Designing a minibinder against a DNA starvation/stationary phase protection protein

The target is a DNA starvation/stationary phase protection protein from Persicobacteraceae, and the sequence used here may be one domain of it.

Target sequence: MKKTNIGMLPEHRKEVAMLLNTVLADEFALYIKTKKYHWNMGGMEFISLHKFLDELAEQQLELIDEIAERNLHIGEYAIGSLSAFQKLTNMVEDDEAKDVKEMIANLVNDHETLIRYLRAHADEVLDKYKDAGTNDYFIQWMEAHEKIAWMLRAHLS

Starting binder, 66 residues: NEELEEDLKIFINAIDFALKEIPAVLKENAGDPEARASGLKYISKQIKQQTSKFLQRLKEHEEKEQ

Predicted structure:
Amino acid sequence: MKKTNIGMLPEHRKEVAMLLNTVLADEFALYIKTKKYHWNMGGMEFISLHKFLDELAEQQLELIDEIAERNLHIGEYAIGSLSAFQKLTNMVEDDEAKDVKEMIANLVNDHETLIRYLRAHADEVLDKYKDAGTNDYFIQWMEAHEKIAWMLRAHLS
Amino acid sequence: NEELEEDLKIFINAIDFALKEIPAVLKENAGDPEARASGLKYISKQIKQQTSKFLQRLKEHEEKEQ
Repeated sequence: MKKTNIGMLPEHRKEVAMLLNTVLADEFALYIKTKKYHWNMGGMEFISLHKFLDELAEQQLELIDEIAERNLHIGEYAIGSLSAFQKLTNMVEDDEAKDVKEMIANLVNDHETLIRYLRAHADEVLDKYKDAGTNDYFIQWMEAHEKIAWMLRAHLS
Repeated sequence: NEELEEDLKIFINAIDFALKEIPAVLKENAGDPEARASGLKYISKQIKQQTSKFLQRLKEHEEKEQ
């Protein structure tokens, strides 16, 4: 096995991996919620929201792959089990939402929570762990979710 | 126990993050009491969920110790 030698301390790679795996768990939880609402969406805006949520879910799968692979880029492993996702995620599970506005409001809260998590840790990975690469990824993912949250909020007005 | 210490670290970090969300929700929704209430309700659910997950892990650790 070849050691990772990319200018990061081993303990820093482990700390960054914990952050990446938390974001990965959050993205999977968010993907599941997005699919759940996509399946169960009804009402007057059904066709447009059904399609919109399906498109969001596809974008989220791409983000999931990027987050998981960034772990590997820094010589760490991505989590990949339901129990590991449940253990690490900050996302709130929802078995109760039944109406469209509640579903969209829950998604807005989810995306904004992840945006704040990414914002709070973006400077940390650069300044504390010297990982400019992960800092750049956190900023890009934060911006992607900012755009999604903006579109979701438009459905609540 | 390394596994318990890891579970505790995860729990503490999750609660710290959730509590830090409270000022943000209040500031970002100034002048909108309904949005403030919705955001605080979301954080409350987040904390309840994290606490339940950690208590379940403690029960599992106790069972392993016999």

The site on the target comprises the helical residues Gln86 to Leu88, a loop from Thr89 to Asp94, and a helical face that includes Asn109, Asp110, Glu112, Thr113, Arg116 and Tyr117. The binder meets it with two helices. All structures and outcomes here come from structure prediction, and no binding has been measured. Each variant is made from, and compared with, the best design up to that point, called the parent sequence.

The first variant changes phenylalanine 17 to methionine and glutamate 28 to glutamine, both on the binder's first helix. Phe17 lies against the target's Asn90, Thr113, Arg116 and Tyr117, while Glu28 forms a salt bridge with Arg116. The result is a predicted loss. Met17 keeps only Asn90 and Tyr117, Gln28 has no lasting contact, and the binder's Gln46 loses its hydrogen bond to the target's Asn90 backbone. Thinner packing, the missing charge pair or both could be responsible.

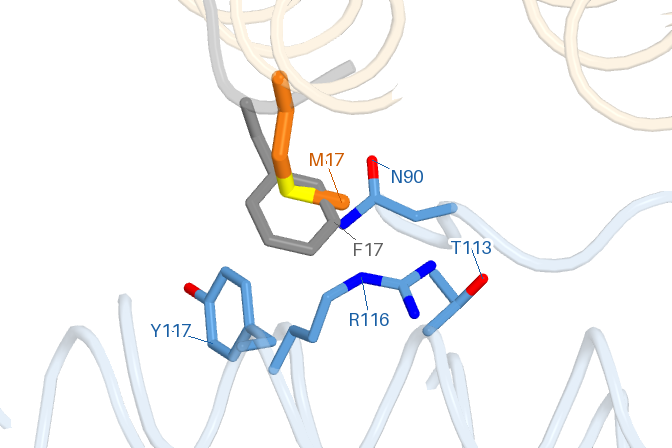
Phenylalanine 17 to methionine beside Asn90, Thr113, Arg116 and Tyr117, with the old side chain gray, the new one orange and the target's residues blue. Throughout, dashed lines are the polar contacts of just the one model drawn; the text follows the consensus of the predictions, so the two can differ.

Also on the first helix, lysine 9 to histidine is paired with alanine 24 to leucine. Lys9 makes a salt bridge with the target's Glu15, and Ala24 grazes Arg116. The prediction is essentially unchanged. His9 gives up the salt bridge and Leu24 remains at the fringe of Arg116, which suggests that neither position contributes much.

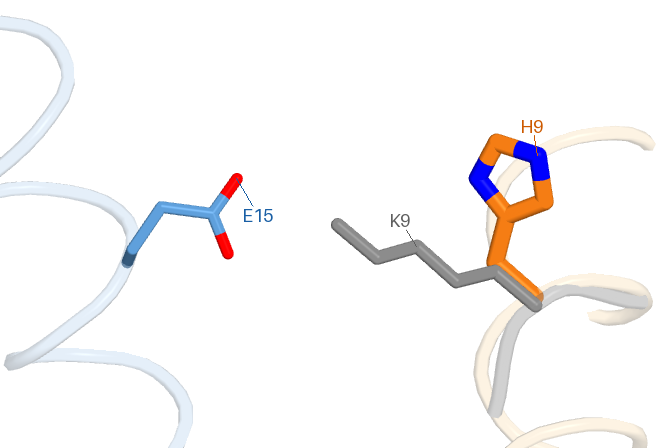
Lysine 9 to histidine, with the target's Glu15.

Phenylalanine 17 to lysine comes with tyrosine 42 to leucine. Phe17 covers the target's patch around Tyr117, while Tyr42, on the second helix, rests on Val92, Asn109 and Asp110 and hydrogen bonds to Asp110. A large predicted loss follows, and the binder can no longer be placed reliably. Removing both rings probably strips away much of the packing, although their separate shares are unknown.

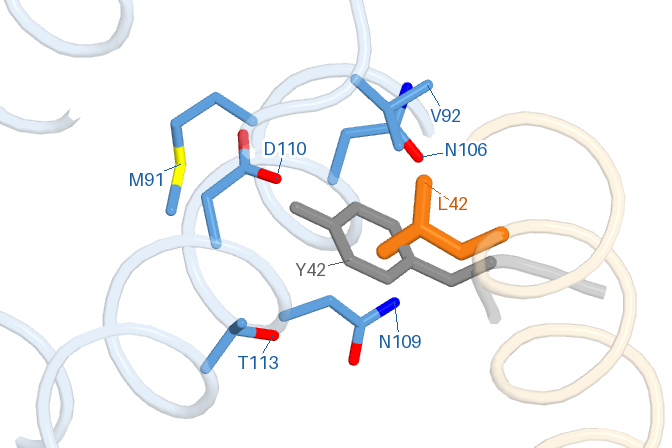
Tyrosine 42 to leucine among the target's Val92, Asn109, Asp110 and Thr113.

The next variant combines tyrosine 42 to serine with glutamine 46 to tyrosine. Both original residues touch the target's Val92; Tyr42 also bonds to Asp110, and Gln46 to the backbone of Asn90. This gives a large predicted loss, again with no trustworthy binding arrangement. Serine is probably too short to stand in for the ring, and a tyrosine one turn along may crowd the loop.

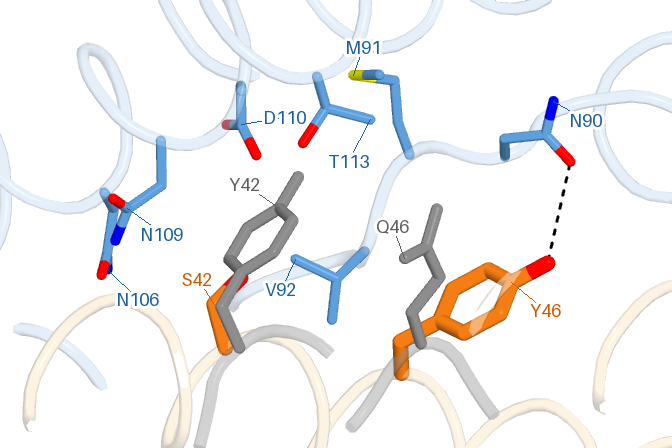
Tyrosine 42 to serine and glutamine 46 to tyrosine, near the target's Asn90, Val92 and Asp110.

A single replacement on the second helix, lysine 45 to arginine, alters a side chain that leans on the target's Val92. The predicted outcome is about the same. Arg45 leans on Val92 too, presumably because both residues offer a similar hydrocarbon stem. The starting design remains the parent sequence.

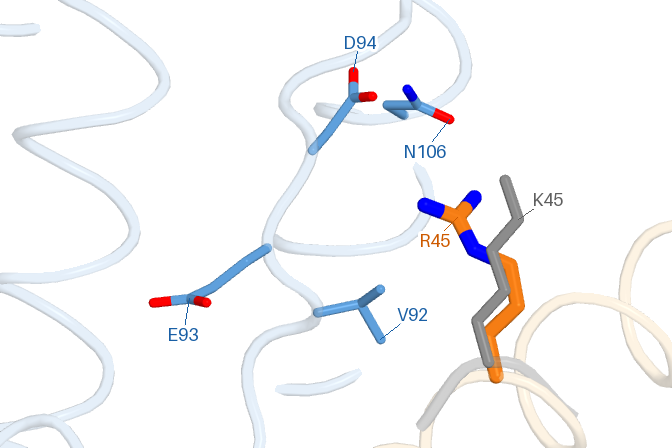
Lysine 45 to arginine, with the target's Val92, Glu93, Asp94 and Asn106.

Alanine 35 to arginine and glycine 39 to serine affect second-helix positions that have no regular contact with the target. The pair brings a predicted gain. Arg35 reaches the target's Glu112 to form a salt bridge, and Ser39 brushes Asn109. The charge pair plausibly extends the interface, while replacing glycine may steady the helix, so the credit cannot be divided. Both replacements enter the parent sequence.

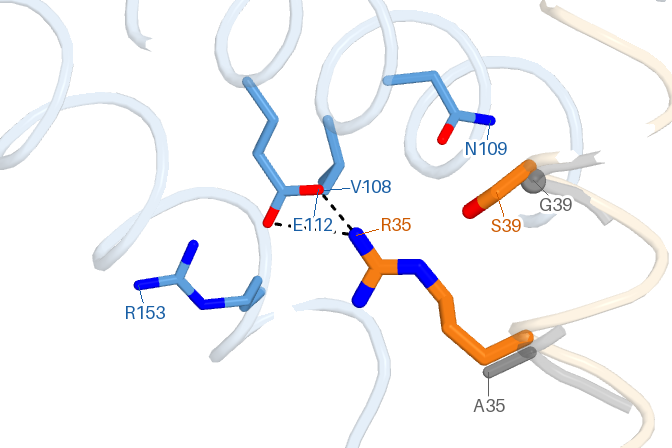
Alanine 35 to arginine and glycine 39 to serine, facing the target's Val108, Asn109, Glu112 and Arg153.

Phenylalanine 11 to tyrosine, on the first helix, is tried with threonine 51 to valine, on the second. Neither original residue touches the target consistently. There is a predicted gain, and both are carried forward. Tyr11 now packs against the target's Lys87, while Val51 stays out of the interface. The binder's Arg57 no longer sits near the like-charged Lys87, though the Lys9 salt bridge and the Gln46 hydrogen bond also disappear. Better seating around Lys87 may be the reason, but Val51 could help from within the binder.

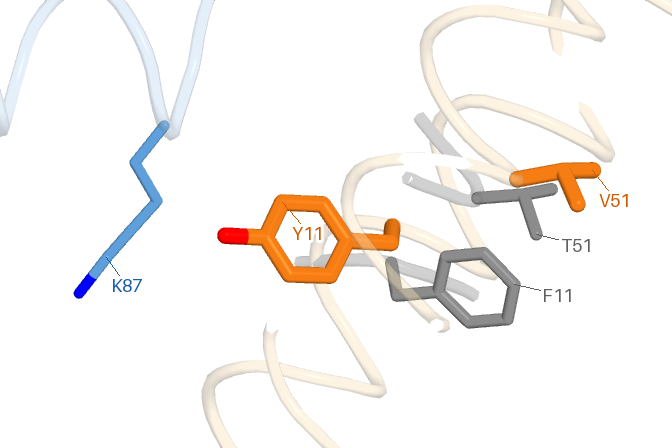
Phenylalanine 11 to tyrosine and threonine 51 to valine, with the target's Lys87.

Phenylalanine 17 to asparagine is combined with glutamate 21 to lysine. Both original side chains pack against the target's Arg116, Phe17 as part of its wider patch and Glu21 with a salt bridge. The outcome is a large predicted loss. Asn17 falls out of contact and Lys21 only skims Thr113 and Arg116, although the binder's Gln46 regains its hydrogen bond. A small polar residue probably leaves the patch uncovered, and lysine may be repelled by the arginine.

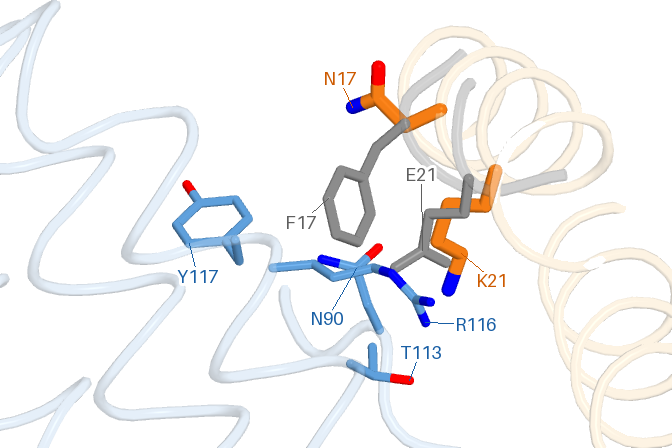
Phenylalanine 17 to asparagine and glutamate 21 to lysine, opposite the target's Asn90, Thr113, Arg116 and Tyr117.

Lysine 45 to arginine is now tested in the updated parent sequence, where Lys45 still rests on the target's Val92. No appreciable change is predicted. Arg45 keeps that packing and adds a hydrogen bond to the backbone of Asp94. Such a bond may gain little over bonding to water, and lysine is retained.

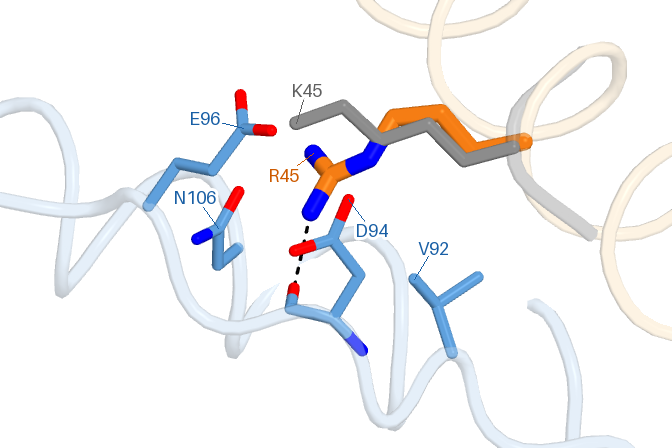
Lysine 45 to arginine beside the target's Val92, Asp94, Glu96 and Asn106.

Lysine 9 to arginine changes a binder residue that by now has no persistent target contact. The prediction stays level. Arg9 just reaches the target's Glu15, and the binder's Arg35 is no longer close to the target's Arg153. As with histidine, position 9 appears too peripheral to matter.

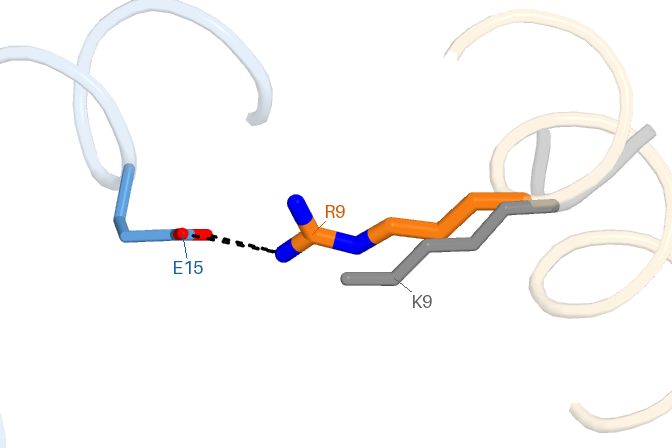
Lysine 9 to arginine, with the target's Glu15.

Another variant carries alanine 14 to lysine and serine 38 to lysine. Ala14, on the first helix, lightly touches the target's Asn90; Ser38, on the second, hydrogen bonds to Asn109. Together they produce a predicted loss. Lys14 packs on Leu88 and Thr89 and bonds to the Leu88 backbone, but Lys38 merely grazes Asn109. The binder's Lys53 loses its bond to the Thr89 backbone as Gln46 recovers its bond to Asn90. Long side chains may fit poorly at these close approaches, even when they add contacts.

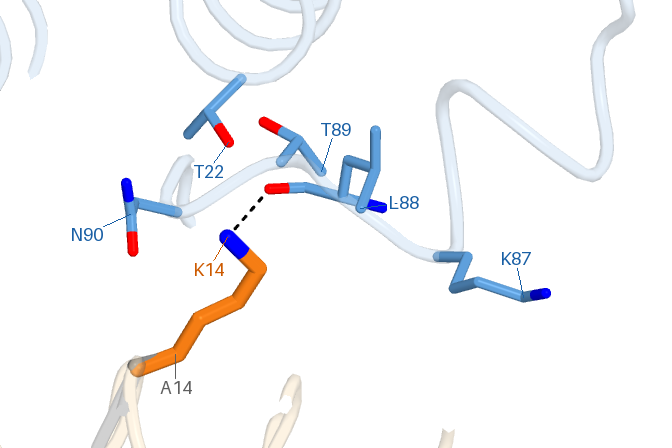
Alanine 14 to lysine near the target's Lys87, Leu88, Thr89 and Asn90.

Aspartate 7 to lysine is paired with arginine 35 to valine. Asp7 forms a salt bridge with the target's Lys87, and Arg35 forms one with Glu112 while lying near the positive Arg153. The predicted loss is large. Neither new residue holds a contact, and the binder's Ser38 loses its bond to Asn109. Charge pairing on both helices is removed at once, and Lys7 may also be pushed away by Lys87.

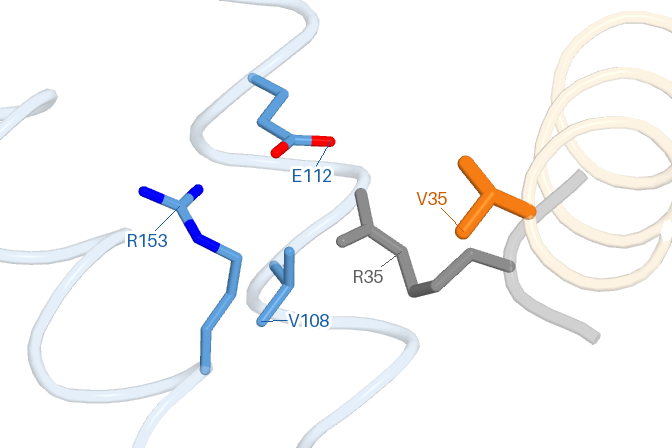
Arginine 35 to valine, with the target's Val108, Glu112 and Arg153.

Phenylalanine 17 to tyrosine accompanies lysine 45 to alanine. Phe17 spans the target's Asn90, Thr113, Arg116 and Tyr117, and Lys45 touches Val92. This variant shows a predicted loss. Tyr17 hydrogen bonds to the backbone of Arg116 and Tyr117 but packs only on Tyr117, while Ala45 still meets Val92. The binder's Tyr42 picks up Thr113 and Gln46 bonds to Asn90. The added hydroxyl may draw the ring off its seat, though shortening residue 45 could also contribute.

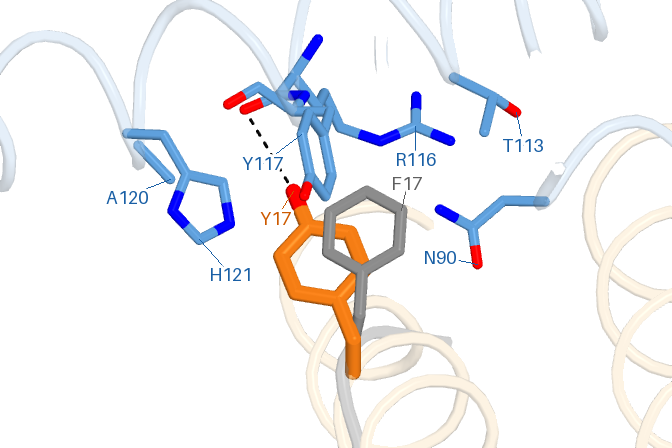
Phenylalanine 17 to tyrosine among the target's Asn90, Thr113, Arg116, Tyr117, Ala120 and His121.

Phenylalanine 17 to tyrosine is also tried with isoleucine 10 to arginine. Phe17 has its usual patch, and Ile10, on the same helix, packs against the target's Lys87 and Leu88. Here the prediction is a large loss. Arg10 keeps Leu88 but brings a positive charge close to Lys87, and Tyr17 makes only glancing contact with Arg116, Tyr117 and Ala120. The binder's Tyr42 and Gln46 gain the same contacts as in the preceding variant. Repulsion at Lys87 probably compounds a poorly seated ring.

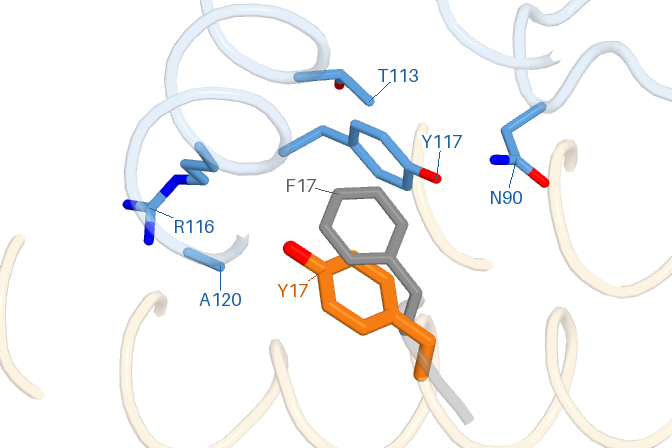
Phenylalanine 17 to tyrosine, with the target's Asn90, Thr113, Arg116, Tyr117 and Ala120.

Alanine 14 to valine, made alone, enlarges the residue that brushes the target's Asn90. It leads to a predicted loss. Val14 packs on Asn90 and the binder's Gln46 bonds to that residue's backbone, but Lys53 lets go of the Thr89 backbone, as it did in the variant with Lys14. Extra bulk seems to shift the binder against the loop, and valine also favors helices less than alanine does.

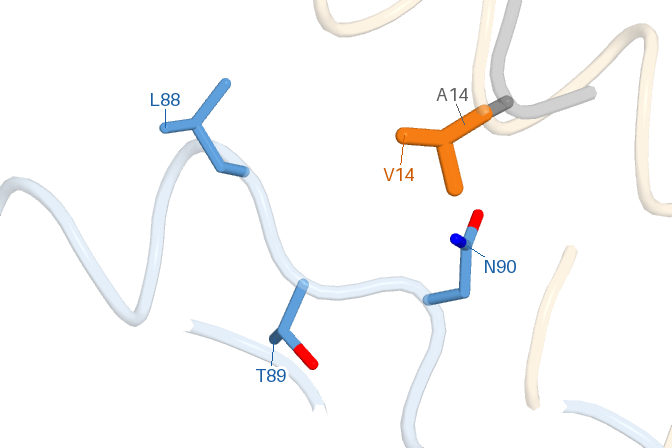
Alanine 14 to valine beside the target's Leu88, Thr89 and Asn90.

Glutamate 21 to glutamine removes the charge from a residue that packs and forms a salt bridge with the target's Arg116. A predicted gain results, and Gln21 joins the parent sequence. It keeps the packing and hydrogen bonds to Arg116, while the binder's Tyr42 gains Thr113 and Gln46 bonds to Asn90. Those last contacts also appear in losing variants, so they do not fully explain the gain. A neutral amide may be easier than a carboxylate to shield from water while still pairing with the arginine.

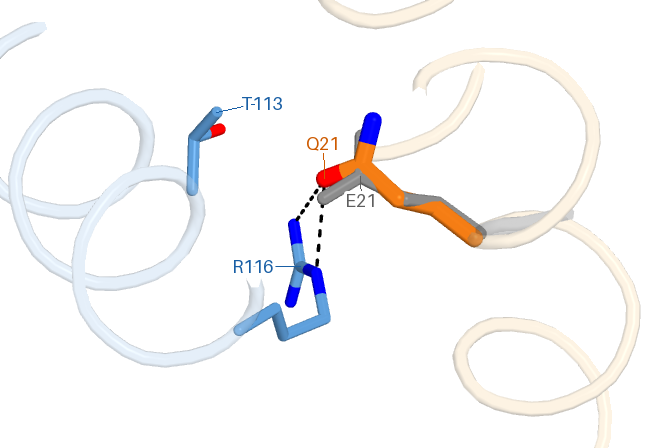
Glutamate 21 to glutamine, with the target's Thr113 and Arg116.

Alanine 14 to valine is next combined with glutamine 49 to methionine. Ala14 sits at the edge of the target's Asn90, and Gln49, on the second helix, hydrogen bonds to the backbone of Met91 and Glu93. The combination gives a large predicted loss. Val14 packs on Asn90 and Met49 on Met91, but the Gln49 bonds are gone, as are those from the binder's Tyr42 to the Val92 backbone and Lys53 to the Thr89 backbone. Valine alone cost less in the previous parent sequence, suggesting that the loop needs a polar partner at position 49.

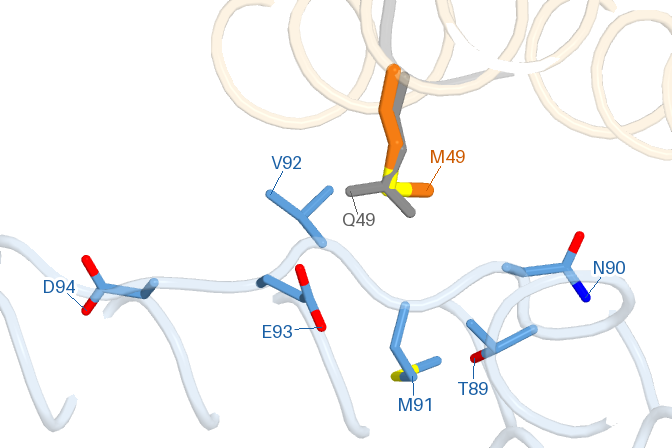
Glutamine 49 to methionine along the target's loop from Thr89 to Asp94.

Glutamate 34 to glutamine and arginine 35 to lysine change neighbors on the second helix. Glu34 grazes the target's Lys101, and Arg35 pairs with Glu112 near Arg153. The predicted effect is neutral, and neither replacement is kept. Gln34 has no lasting contact, while Lys35 preserves the salt bridge without the close approach to Arg153. Either positive side chain appears able to serve Glu112.

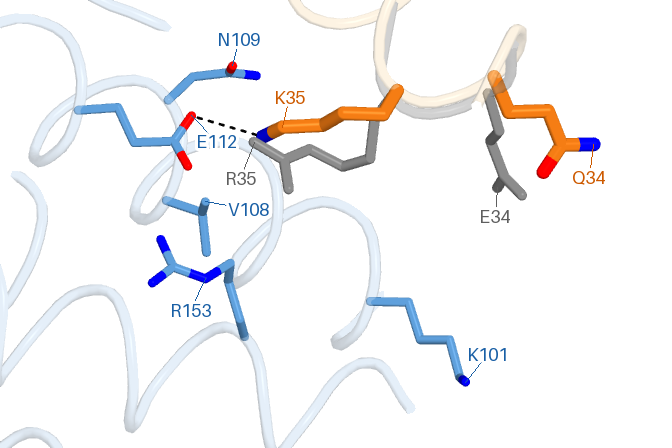
Arginine 35 to lysine and glutamate 34 to glutamine, with the target's Lys101, Asn109, Glu112 and Arg153.

Phenylalanine 17 to leucine is tested with glutamine 46 to serine. Phe17 covers the target's Asn90, Thr113, Arg116 and Tyr117, while Gln46 packs on Val92 and bonds to the Asn90 backbone. The variant suffers a large predicted loss. Leu17 reaches only Asn90 and Tyr117, Ser46 hardly meets the loop, and the binder's Tyr42 loses both Thr113 and its bond to the Val92 backbone. The smaller side chains probably leave the center of the interface underfilled.

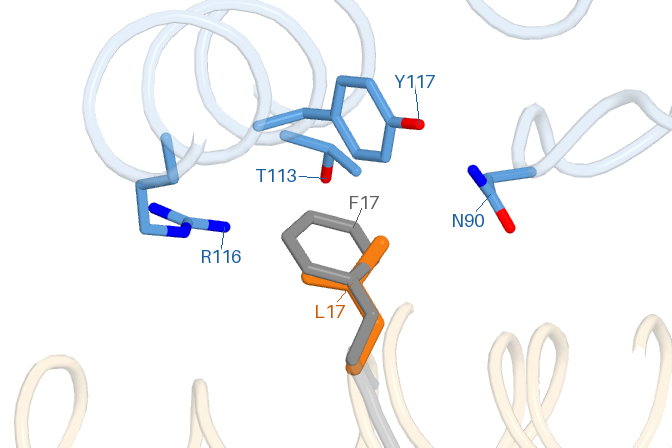
Phenylalanine 17 to leucine opposite the target's Asn90, Thr113, Arg116 and Tyr117.

The best design overall carries phenylalanine 11 to tyrosine, glutamate 21 to glutamine, alanine 35 to arginine, glycine 39 to serine and threonine 51 to valine. It shows a large predicted gain over the start, and its interface is modelled with confidence.

Final binder: NEELEEDLKIYINAIDFALKQIPAVLKENAGDPERRASSLKYISKQIKQQVSKFLQRLKEHEEKEQ

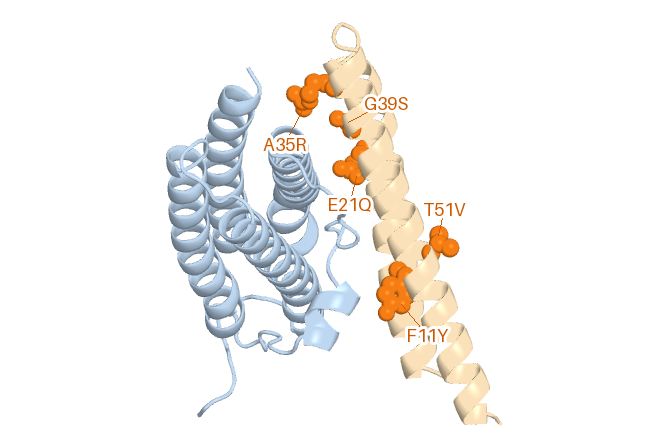
The whole final complex, with the target pale blue, the binder pale orange and the side chains that differ from the start as orange spheres.

The predictions favor two aromatic anchors on the binder: Phe17 over the target's Asn90, Thr113, Arg116 and Tyr117, and Tyr42 against Val92, Asn109, Asp110 and Thr113. Every variant that replaces either is a predicted loss, although each also includes another replacement. The target's loop and the helix end before it appear to want polar side chains that can bond to their backbone, supplied by the binder's Gln46, Gln49, Gln50 and Lys53.

Around this core, the predictions favor Asp7, Ile10 and Tyr11 at the target's Lys87, a neutral glutamine at position 21 facing Arg116, arginine or lysine at 35 facing Glu112, and a small Ser38 bonding to Asn109. Binder position 9 tolerates histidine or arginine, and position 45 accepts arginine. The changes to avoid are positive charge facing the target's Lys87 or Arg116, anything bulkier than alanine at binder position 14, and trading the anchor rings or the loop's hydrogen bonds for smaller or purely hydrophobic side chains.